User: The target is a chromo domain-containing protein from Lagenidium giganteum.

Target sequence: MRAPPPVLDRDGNPHYHVEAIVDARWKKGDLELQVKWLGYLTSQNTWESAEALRRDCPDVVRACEADHPRWFARA

Starting nanobody, numbered sequentially: QVQLVETGGGLVQAGGSLRLSCVASGGTFIIIAMGWFRQAPGKERDFVAGIIWSNGKTYYQDSVKGRFTISRDNAKNTVYLQMNSLKPEDTAVYYCKAHLILSSTSRLQDPVWGRGTLVTVSS

The two are predicted to dock like this:
């Protein structure tokens, strides 16, 4: 079942759920992963800290690391 | 740096109407959502209305449904609040809020707030 489309909650905040990790980059020694958000356009992808994503979405990052181990190797 | 500027506030008699505008400017960004909040003296800031930028879906606090209409102009990065059938309990400072992705960082940002515009509804 697909997750619901983007909505605002009772406090007026949008909700974000990871659909996929589609790219990686190192910025000033920090690994960032490009996130496609469920229900949002590809033009709305964002770069998020891999550290933060491991905390919030560990299974997604673990799968990404298994598929792309060289993304996680420090350059 | 992105700024939100509200206009359209003022003094109006009960039953009257006002239209608020909020323009997002200052840099290159993608708007995810914009909305209006209000704060009456001694109260917490409460959600009034919001709009999802990509699909135009709107959301309203129950107390304003049928009286207030939120809309947007995509080309102008502007959100509007049409306020009809105003009541004294609508008196508050009205704030615009935006959820953005900055093009320079391509990251979700903390929400940006405007400075507010005062709406006073006299009985």

Reply: All structures and effects on binding here are a prediction model's best guesses, not measurements.

User: What do I30F, K97P, I101L and L108A do to the nanobody?

Reply: Predicted affinity falls, so the start remains the parent. In it, binder Lys97 hydrogen-bonds to target Asn13, and binder Leu108 rests against target Tyr16, Trp37 and Thr46. Proline cannot donate that bond and alanine covers less surface, but this design has no reliable pose to confirm either explanation.

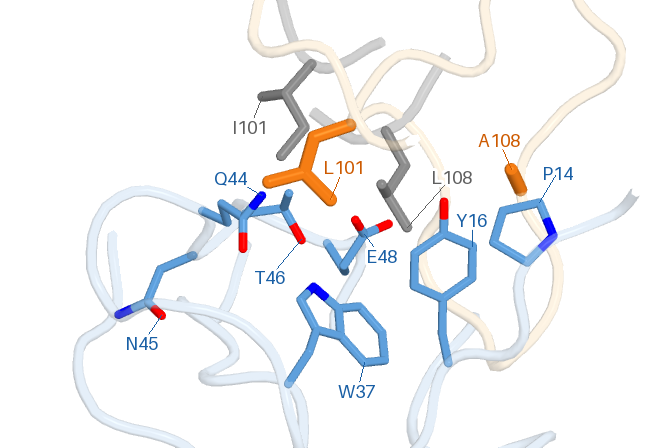
L108A and I101L overlaid on the parent's pose near target Tyr16, Trp37 and Gln44, with old side chains gray, new ones orange and target residues blue. Only one of the repeated predictions is pictured each time, with dashes for its possible hydrogen bonds; the text counts only contacts that most of the models share.

User: What about I30N, I32V, T105N and R107P?

Reply: This design is predicted to bind more tightly and becomes the parent. The pose shifts: binder residue 107 trades a salt bridge with target Glu32 for packing against target Tyr16 and Trp37, plus a backbone hydrogen bond to Tyr16. Binder Val32 meets target Pro6 and Tyr16, while neither new asparagine makes steady contact. Proline's ring may suit the aromatic surface, though no mutation is isolated.

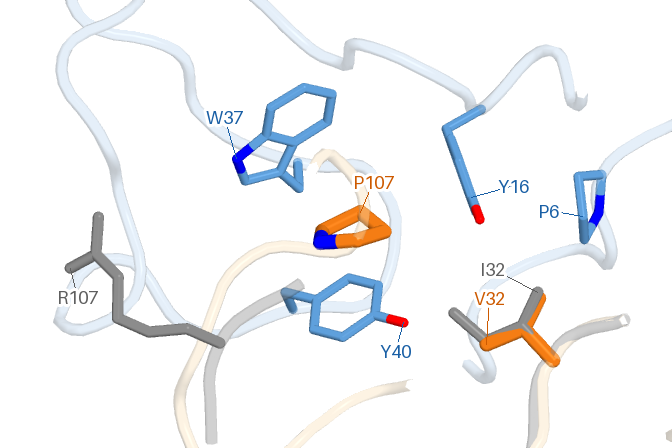
R107P and I32V beside target Pro6, Tyr16 and Trp37.

User: And H99F, P107R and Q109M?

Reply: They come out behind in the prediction. The design replaces binder Pro107 on the aromatic patch and binder His99 against target Pro14. Its placement is uncertain, leaving the cause open.

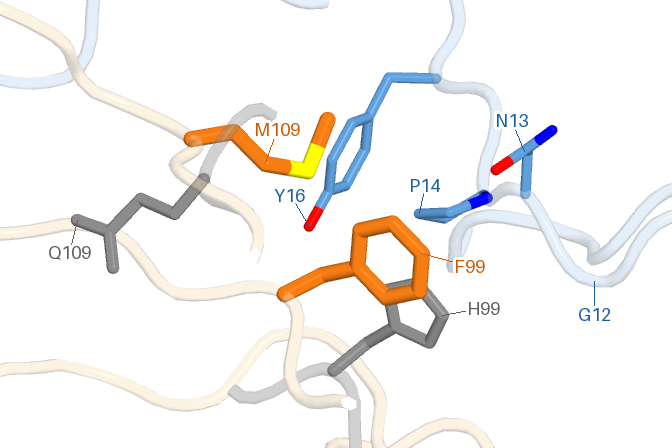
H99F and Q109M, with target Asn13, Pro14 and Tyr16.

User: How do I51V, S54N, N55I and L108P fare?

Reply: Predicted affinity falls sharply, and no dependable pose emerges. The three CDR2 residues only graze the target in the parent, whereas binder Leu108 lies against target Tyr16 and Trp37. Proline there might cost packing and distort CDR3.

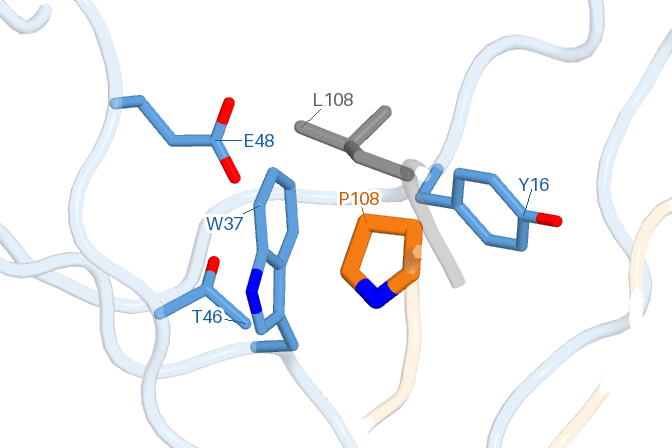
L108P near target Tyr16 and Trp37.

User: What happens with I52E, S54W, N55R and P107I?

Reply: The predicted effect is strongly negative. Binder Ile52 sits against target Pro6 and Leu8, a nonpolar surface probably ill suited to glutamate's charge. With four mutations and no trustworthy pose, that remains an inference.

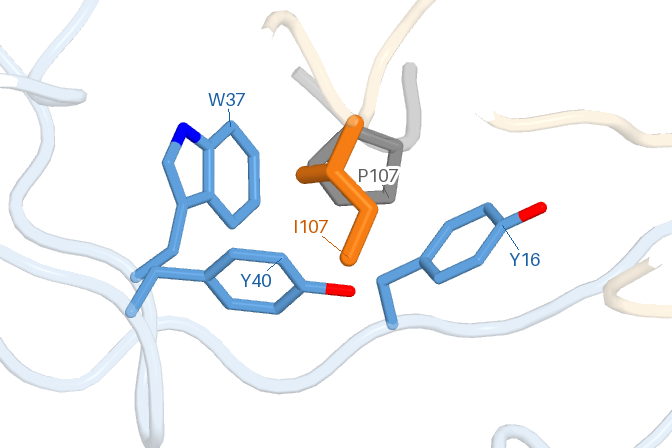
P107I overlaid near target Tyr16, Trp37 and Tyr40.

User: What of S104L, S106R and P107D?

Reply: The design is predicted to bind more weakly. Both binder serines only brush the target, but aspartate puts a charge where binder Pro107 meets aromatic rings. That may be unfavorable, although the model cannot place this design reliably.

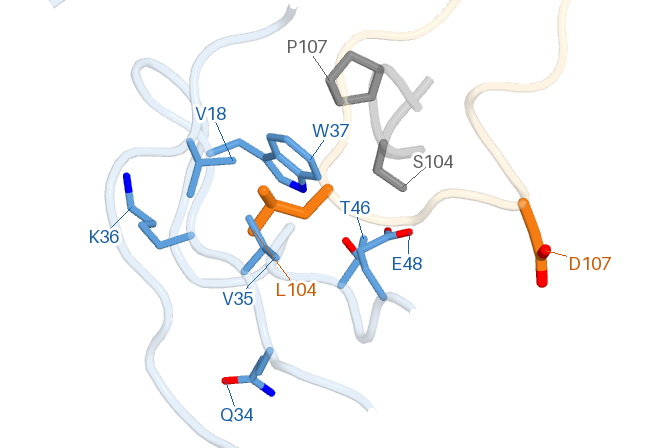
S104L and P107D overlaid near target Trp37, Thr46 and Glu48.

User: Suppose the mutations are N30I, P107R and Q109M?

Reply: Predicted affinity rises, making this the parent. Binder Gln109 had no steady contact, but methionine reaches target Trp37, Glu48, Ala52, Leu53 and Asp56, with a backbone hydrogen bond to Glu48. Its flexible, nonpolar chain plausibly suits that partly helical surface. Binder Arg107 regains the salt bridge to target Glu32, and binder Ile30 meets target Gln44. The same two CDR3 mutations lost alongside H99F, so their context matters.

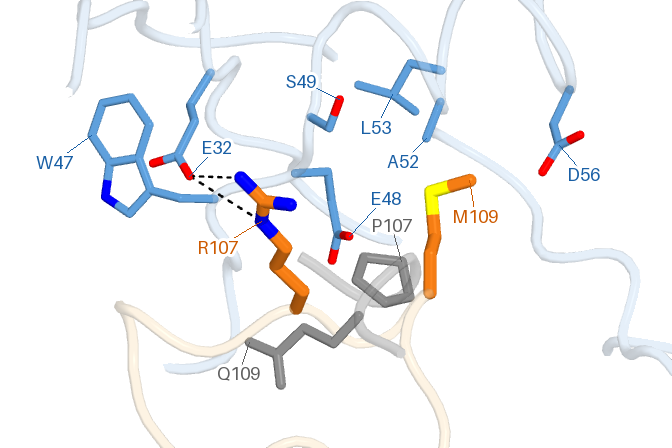
Q109M and P107R with target Glu32, Glu48, Ala52 and Leu53.

User: How about Y59W, S104D, S106G and L108S?

Reply: Together they are predicted to be harmful. The nanobody docks differently, with binder residue 59 moving from target Val7 and Leu8 to target Arg25 and Trp26. Binder Ser108 lacks leucine's contacts with target Tyr16 and Trp37, so the original site may have lost two anchors.

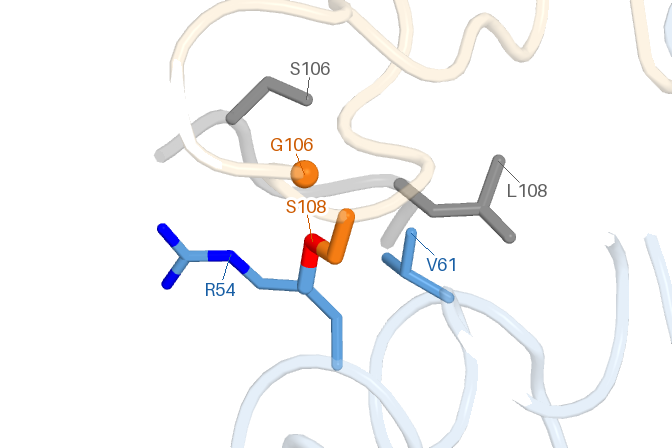
L108S and S106G in the new pose, with target Arg54 and Val61.

User: What does I51N do alone?

Reply: The design is predicted to bind far more weakly, with no settled pose. Binder Ile51 hardly reaches target Leu8, so contacts do not explain this. The position usually faces a nanobody's core, where asparagine could unsettle CDR2.

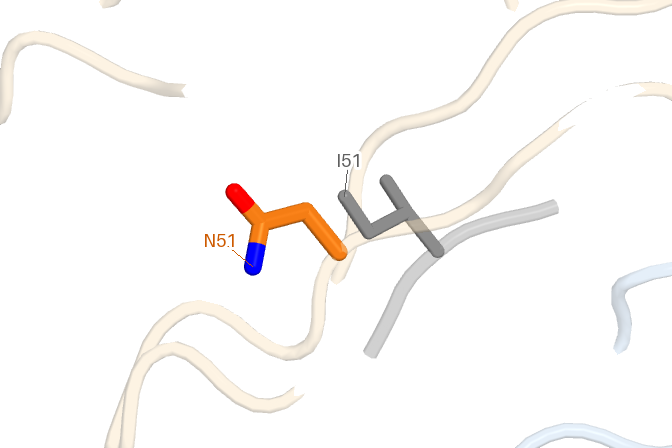
I51N, with no target residue close enough to draw.

User: And H99F alone?

Reply: The predicted effect is negative. Binder His99 touches target Pro14 and hydrogen-bonds to target Tyr16. Phenylalanine keeps only the Pro14 contact, and binder Lys97 also loses its bond to the backbone of target Gly12. This pose seems to benefit from histidine's polar ring.

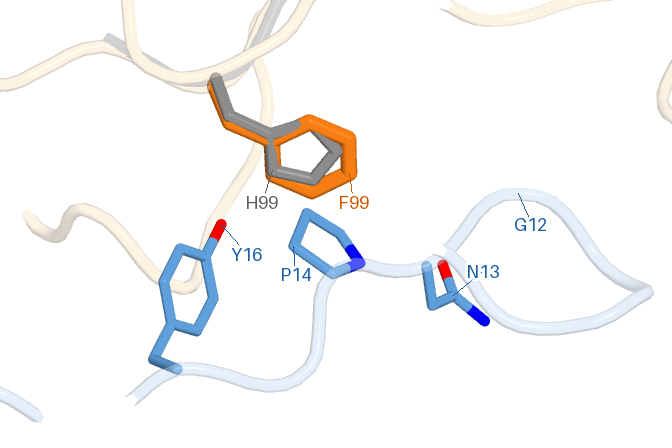
H99F beside target Gly12, Pro14 and Tyr16.

User: What about I52Y, S104T, R107K and L108E?

Reply: They come out far behind in the prediction, without a credible pose. Tyrosine may crowd binder Ile52's place against target Pro6 and Leu8. Glutamate at binder 108 would bring a charge to target Tyr16 and Trp37, close to the like-charged Glu48.

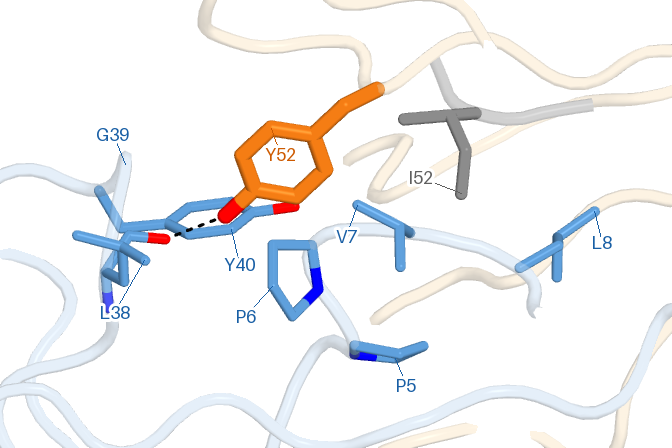
I52Y near target Pro6, Val7 and Leu8.

User: How do I101L, S104P, N105T and M109Q compare with the parent?

Reply: Predicted affinity drops steeply. The design replaces binder Met109, with its broad contacts, binder Asn105, which hydrogen-bonds to target Arg25, and binder Ile101, which meets target Tyr40, Gln44 and Thr46. The pose is too uncertain to apportion blame.

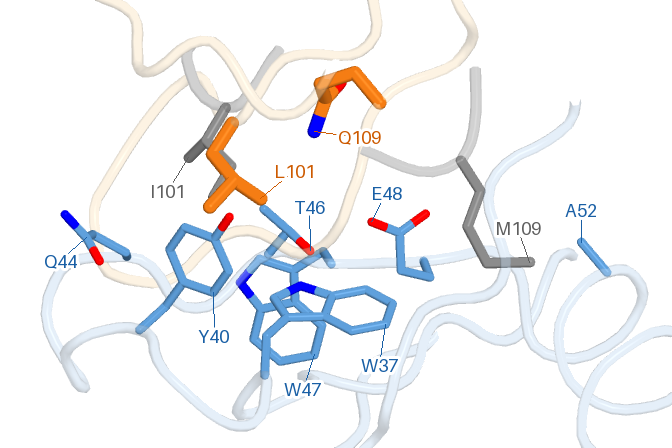
M109Q and I101L overlaid near target Trp37, Tyr40 and Ala52.

User: What is the effect of G50Y?

Reply: It is predicted to be very harmful. Binder Gly50 lies just within reach of target Leu8. No firm pose results, but a large ring plausibly takes up room the target needs.

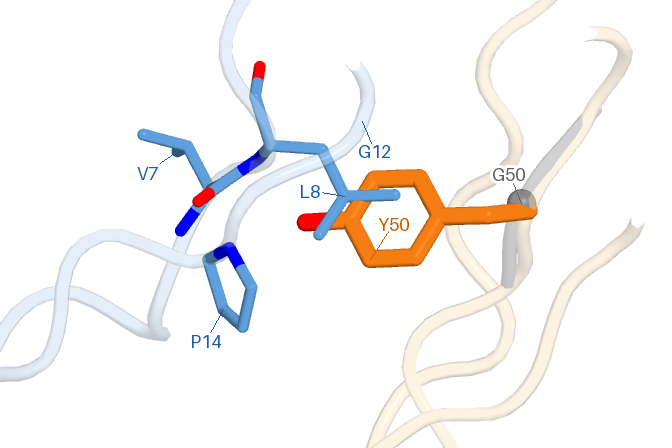
G50Y overlaid near target Val7, Leu8 and Pro14.

User: And G50L, Y59N and L108R?

Reply: This design is also predicted to bind much more weakly, and its placement is unresolved. Binder position 50 again gains bulk. Asparagine and arginine may also be poor substitutes for binder Tyr59 on target Val7 and Leu8, and binder Leu108 on the aromatic patch.

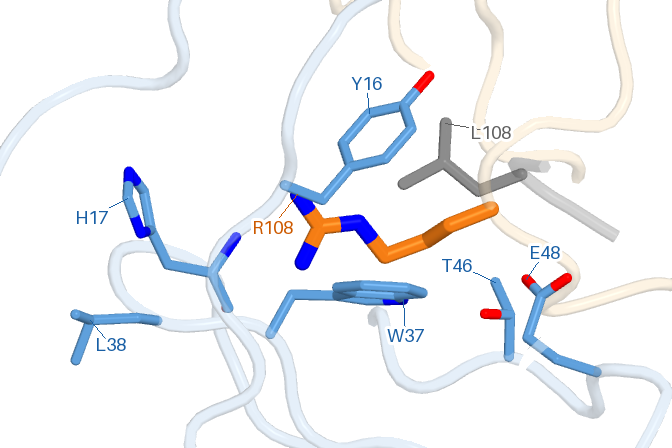
L108R overlaid near target Tyr16, Trp37 and Glu48.

User: What comes of I101T, N105L, S106N and L108S?

Reply: Predicted affinity falls a long way. Binder Ile101 and Leu108 become smaller and polar, and leucine at binder 105 cannot make a side-chain hydrogen bond to target Arg25. Any of these could matter, and there is no convincing pose to distinguish them.

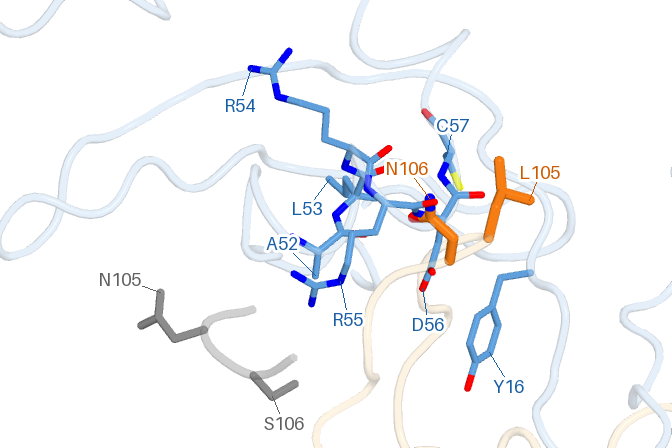
S106N and N105L overlaid near target Ala52, Leu53 and Asp56.

User: What about K57R, H99F and I101P?

Reply: The design comes out far ahead in the prediction and becomes the parent. In a shifted pose, binder Phe99 lies against target Asn13 and Pro14. Binder Ala33 also gains target Pro14, binder Ser106 hydrogen-bonds to target Glu48, and binder Arg107 reaches target Tyr16.

Neither binder Arg57 nor Pro101 makes steady contact, although Ile101 did. Since H99F alone lost, its partners matter. Perhaps proline reshapes CDR3 so that phenylalanine fits, but K57R cannot be ruled out.

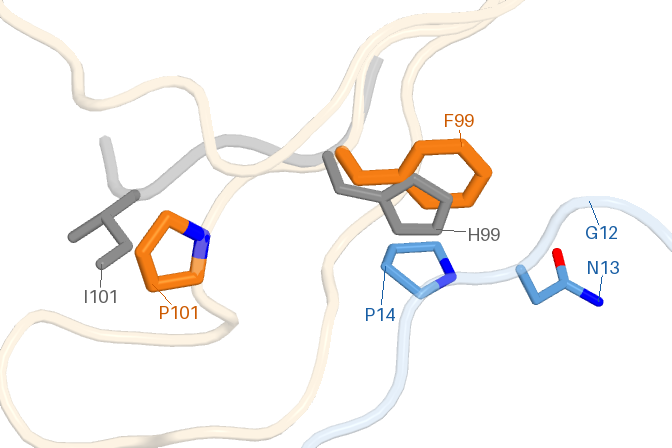
H99F and I101P, with target Gly12, Asn13 and Pro14.

User: What does R107F do?

Reply: It is predicted to be helpful and is carried forward. Binder Arg107 now lies among target Tyr16, Trp37 and Tyr40. Phenylalanine keeps those contacts and the backbone hydrogen bond to target Glu48, and adds target Thr46. An uncharged ring probably fills this aromatic site better.

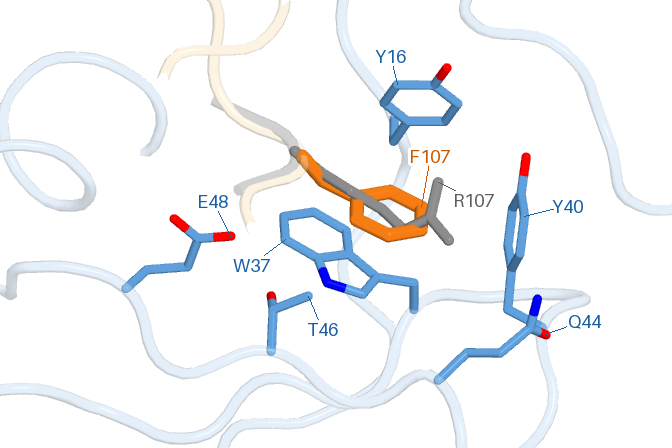
R107F among target Tyr16, Trp37, Tyr40 and Thr46.

User: And V32Y, I52V and Y59M?

Reply: The predicted effect is strongly negative. Binder residue 52 exchanges target Pro6 and Leu8 for Pro5, binder Met59 loses target Val7, and binder Tyr32 only skims the surface. Binder Phe47 also loses target Leu8. Despite new CDR3 contacts, the hold on the target's N-terminal stretch appears to loosen.

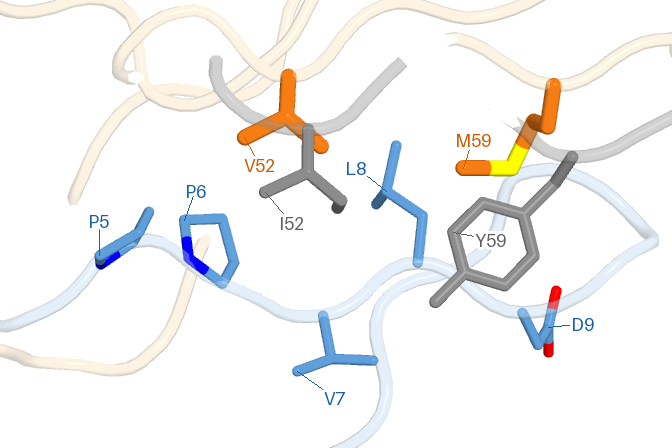
I52V and Y59M beside target Pro5, Pro6, Val7 and Leu8.

User: Which design is best overall?

Reply: The one made by R107F, which is predicted to bind far more tightly than the start and has a confidently modelled interface. It carries I32V, K57R, H99F, I101P, T105N, R107F and Q109M.

Final sequence: QVQLVETGGGLVQAGGSLRLSCVASGGTFIIVAMGWFRQAPGKERDFVAGIIWSNGRTYYQDSVKGRFTISRDNAKNTVYLQMNSLKPEDTAVYYCKAFLPLSSNSFLMDPVWGRGTLVTVSS

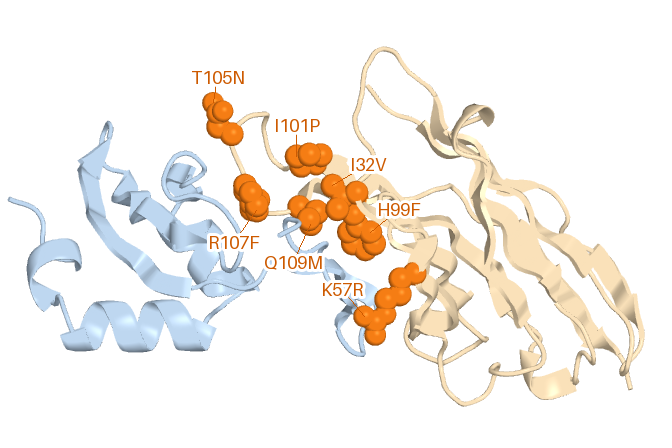
The final complex, with the target pale blue, the binder pale orange and side chains that differ from the start as orange spheres.

User: What does this target want from a binder?

Reply: The predictions favor nonpolar packing at several adjoining sites. In CDR3, binder 107 does best as an aromatic ring among target Tyr16, Trp37 and Tyr40, with binder Ser106 hydrogen-bonding to target Glu48. Long nonpolar side chains suit binder 108 and 109: in the final model, leucine covers target Ala52, Leu53 and Asp56, while methionine meets target Pro14 and Tyr16. Binder Phe99 suits target Pro14, but wins only in combination with Pro101 and Arg57.

Binder Phe47, Ile52 and Tyr59 supply hydrophobic cover for target Pro6, Val7 and Leu8, while binder Phe37 meets target Gly12.

The predictions disfavor tyrosine at binder 50 and asparagine at 51, suggesting that the first should stay small and the second hydrophobic. Every design replacing binder Ile52, Tyr59 or Leu108 also falls behind, though always with other mutations present, so keeping them is the cautious choice.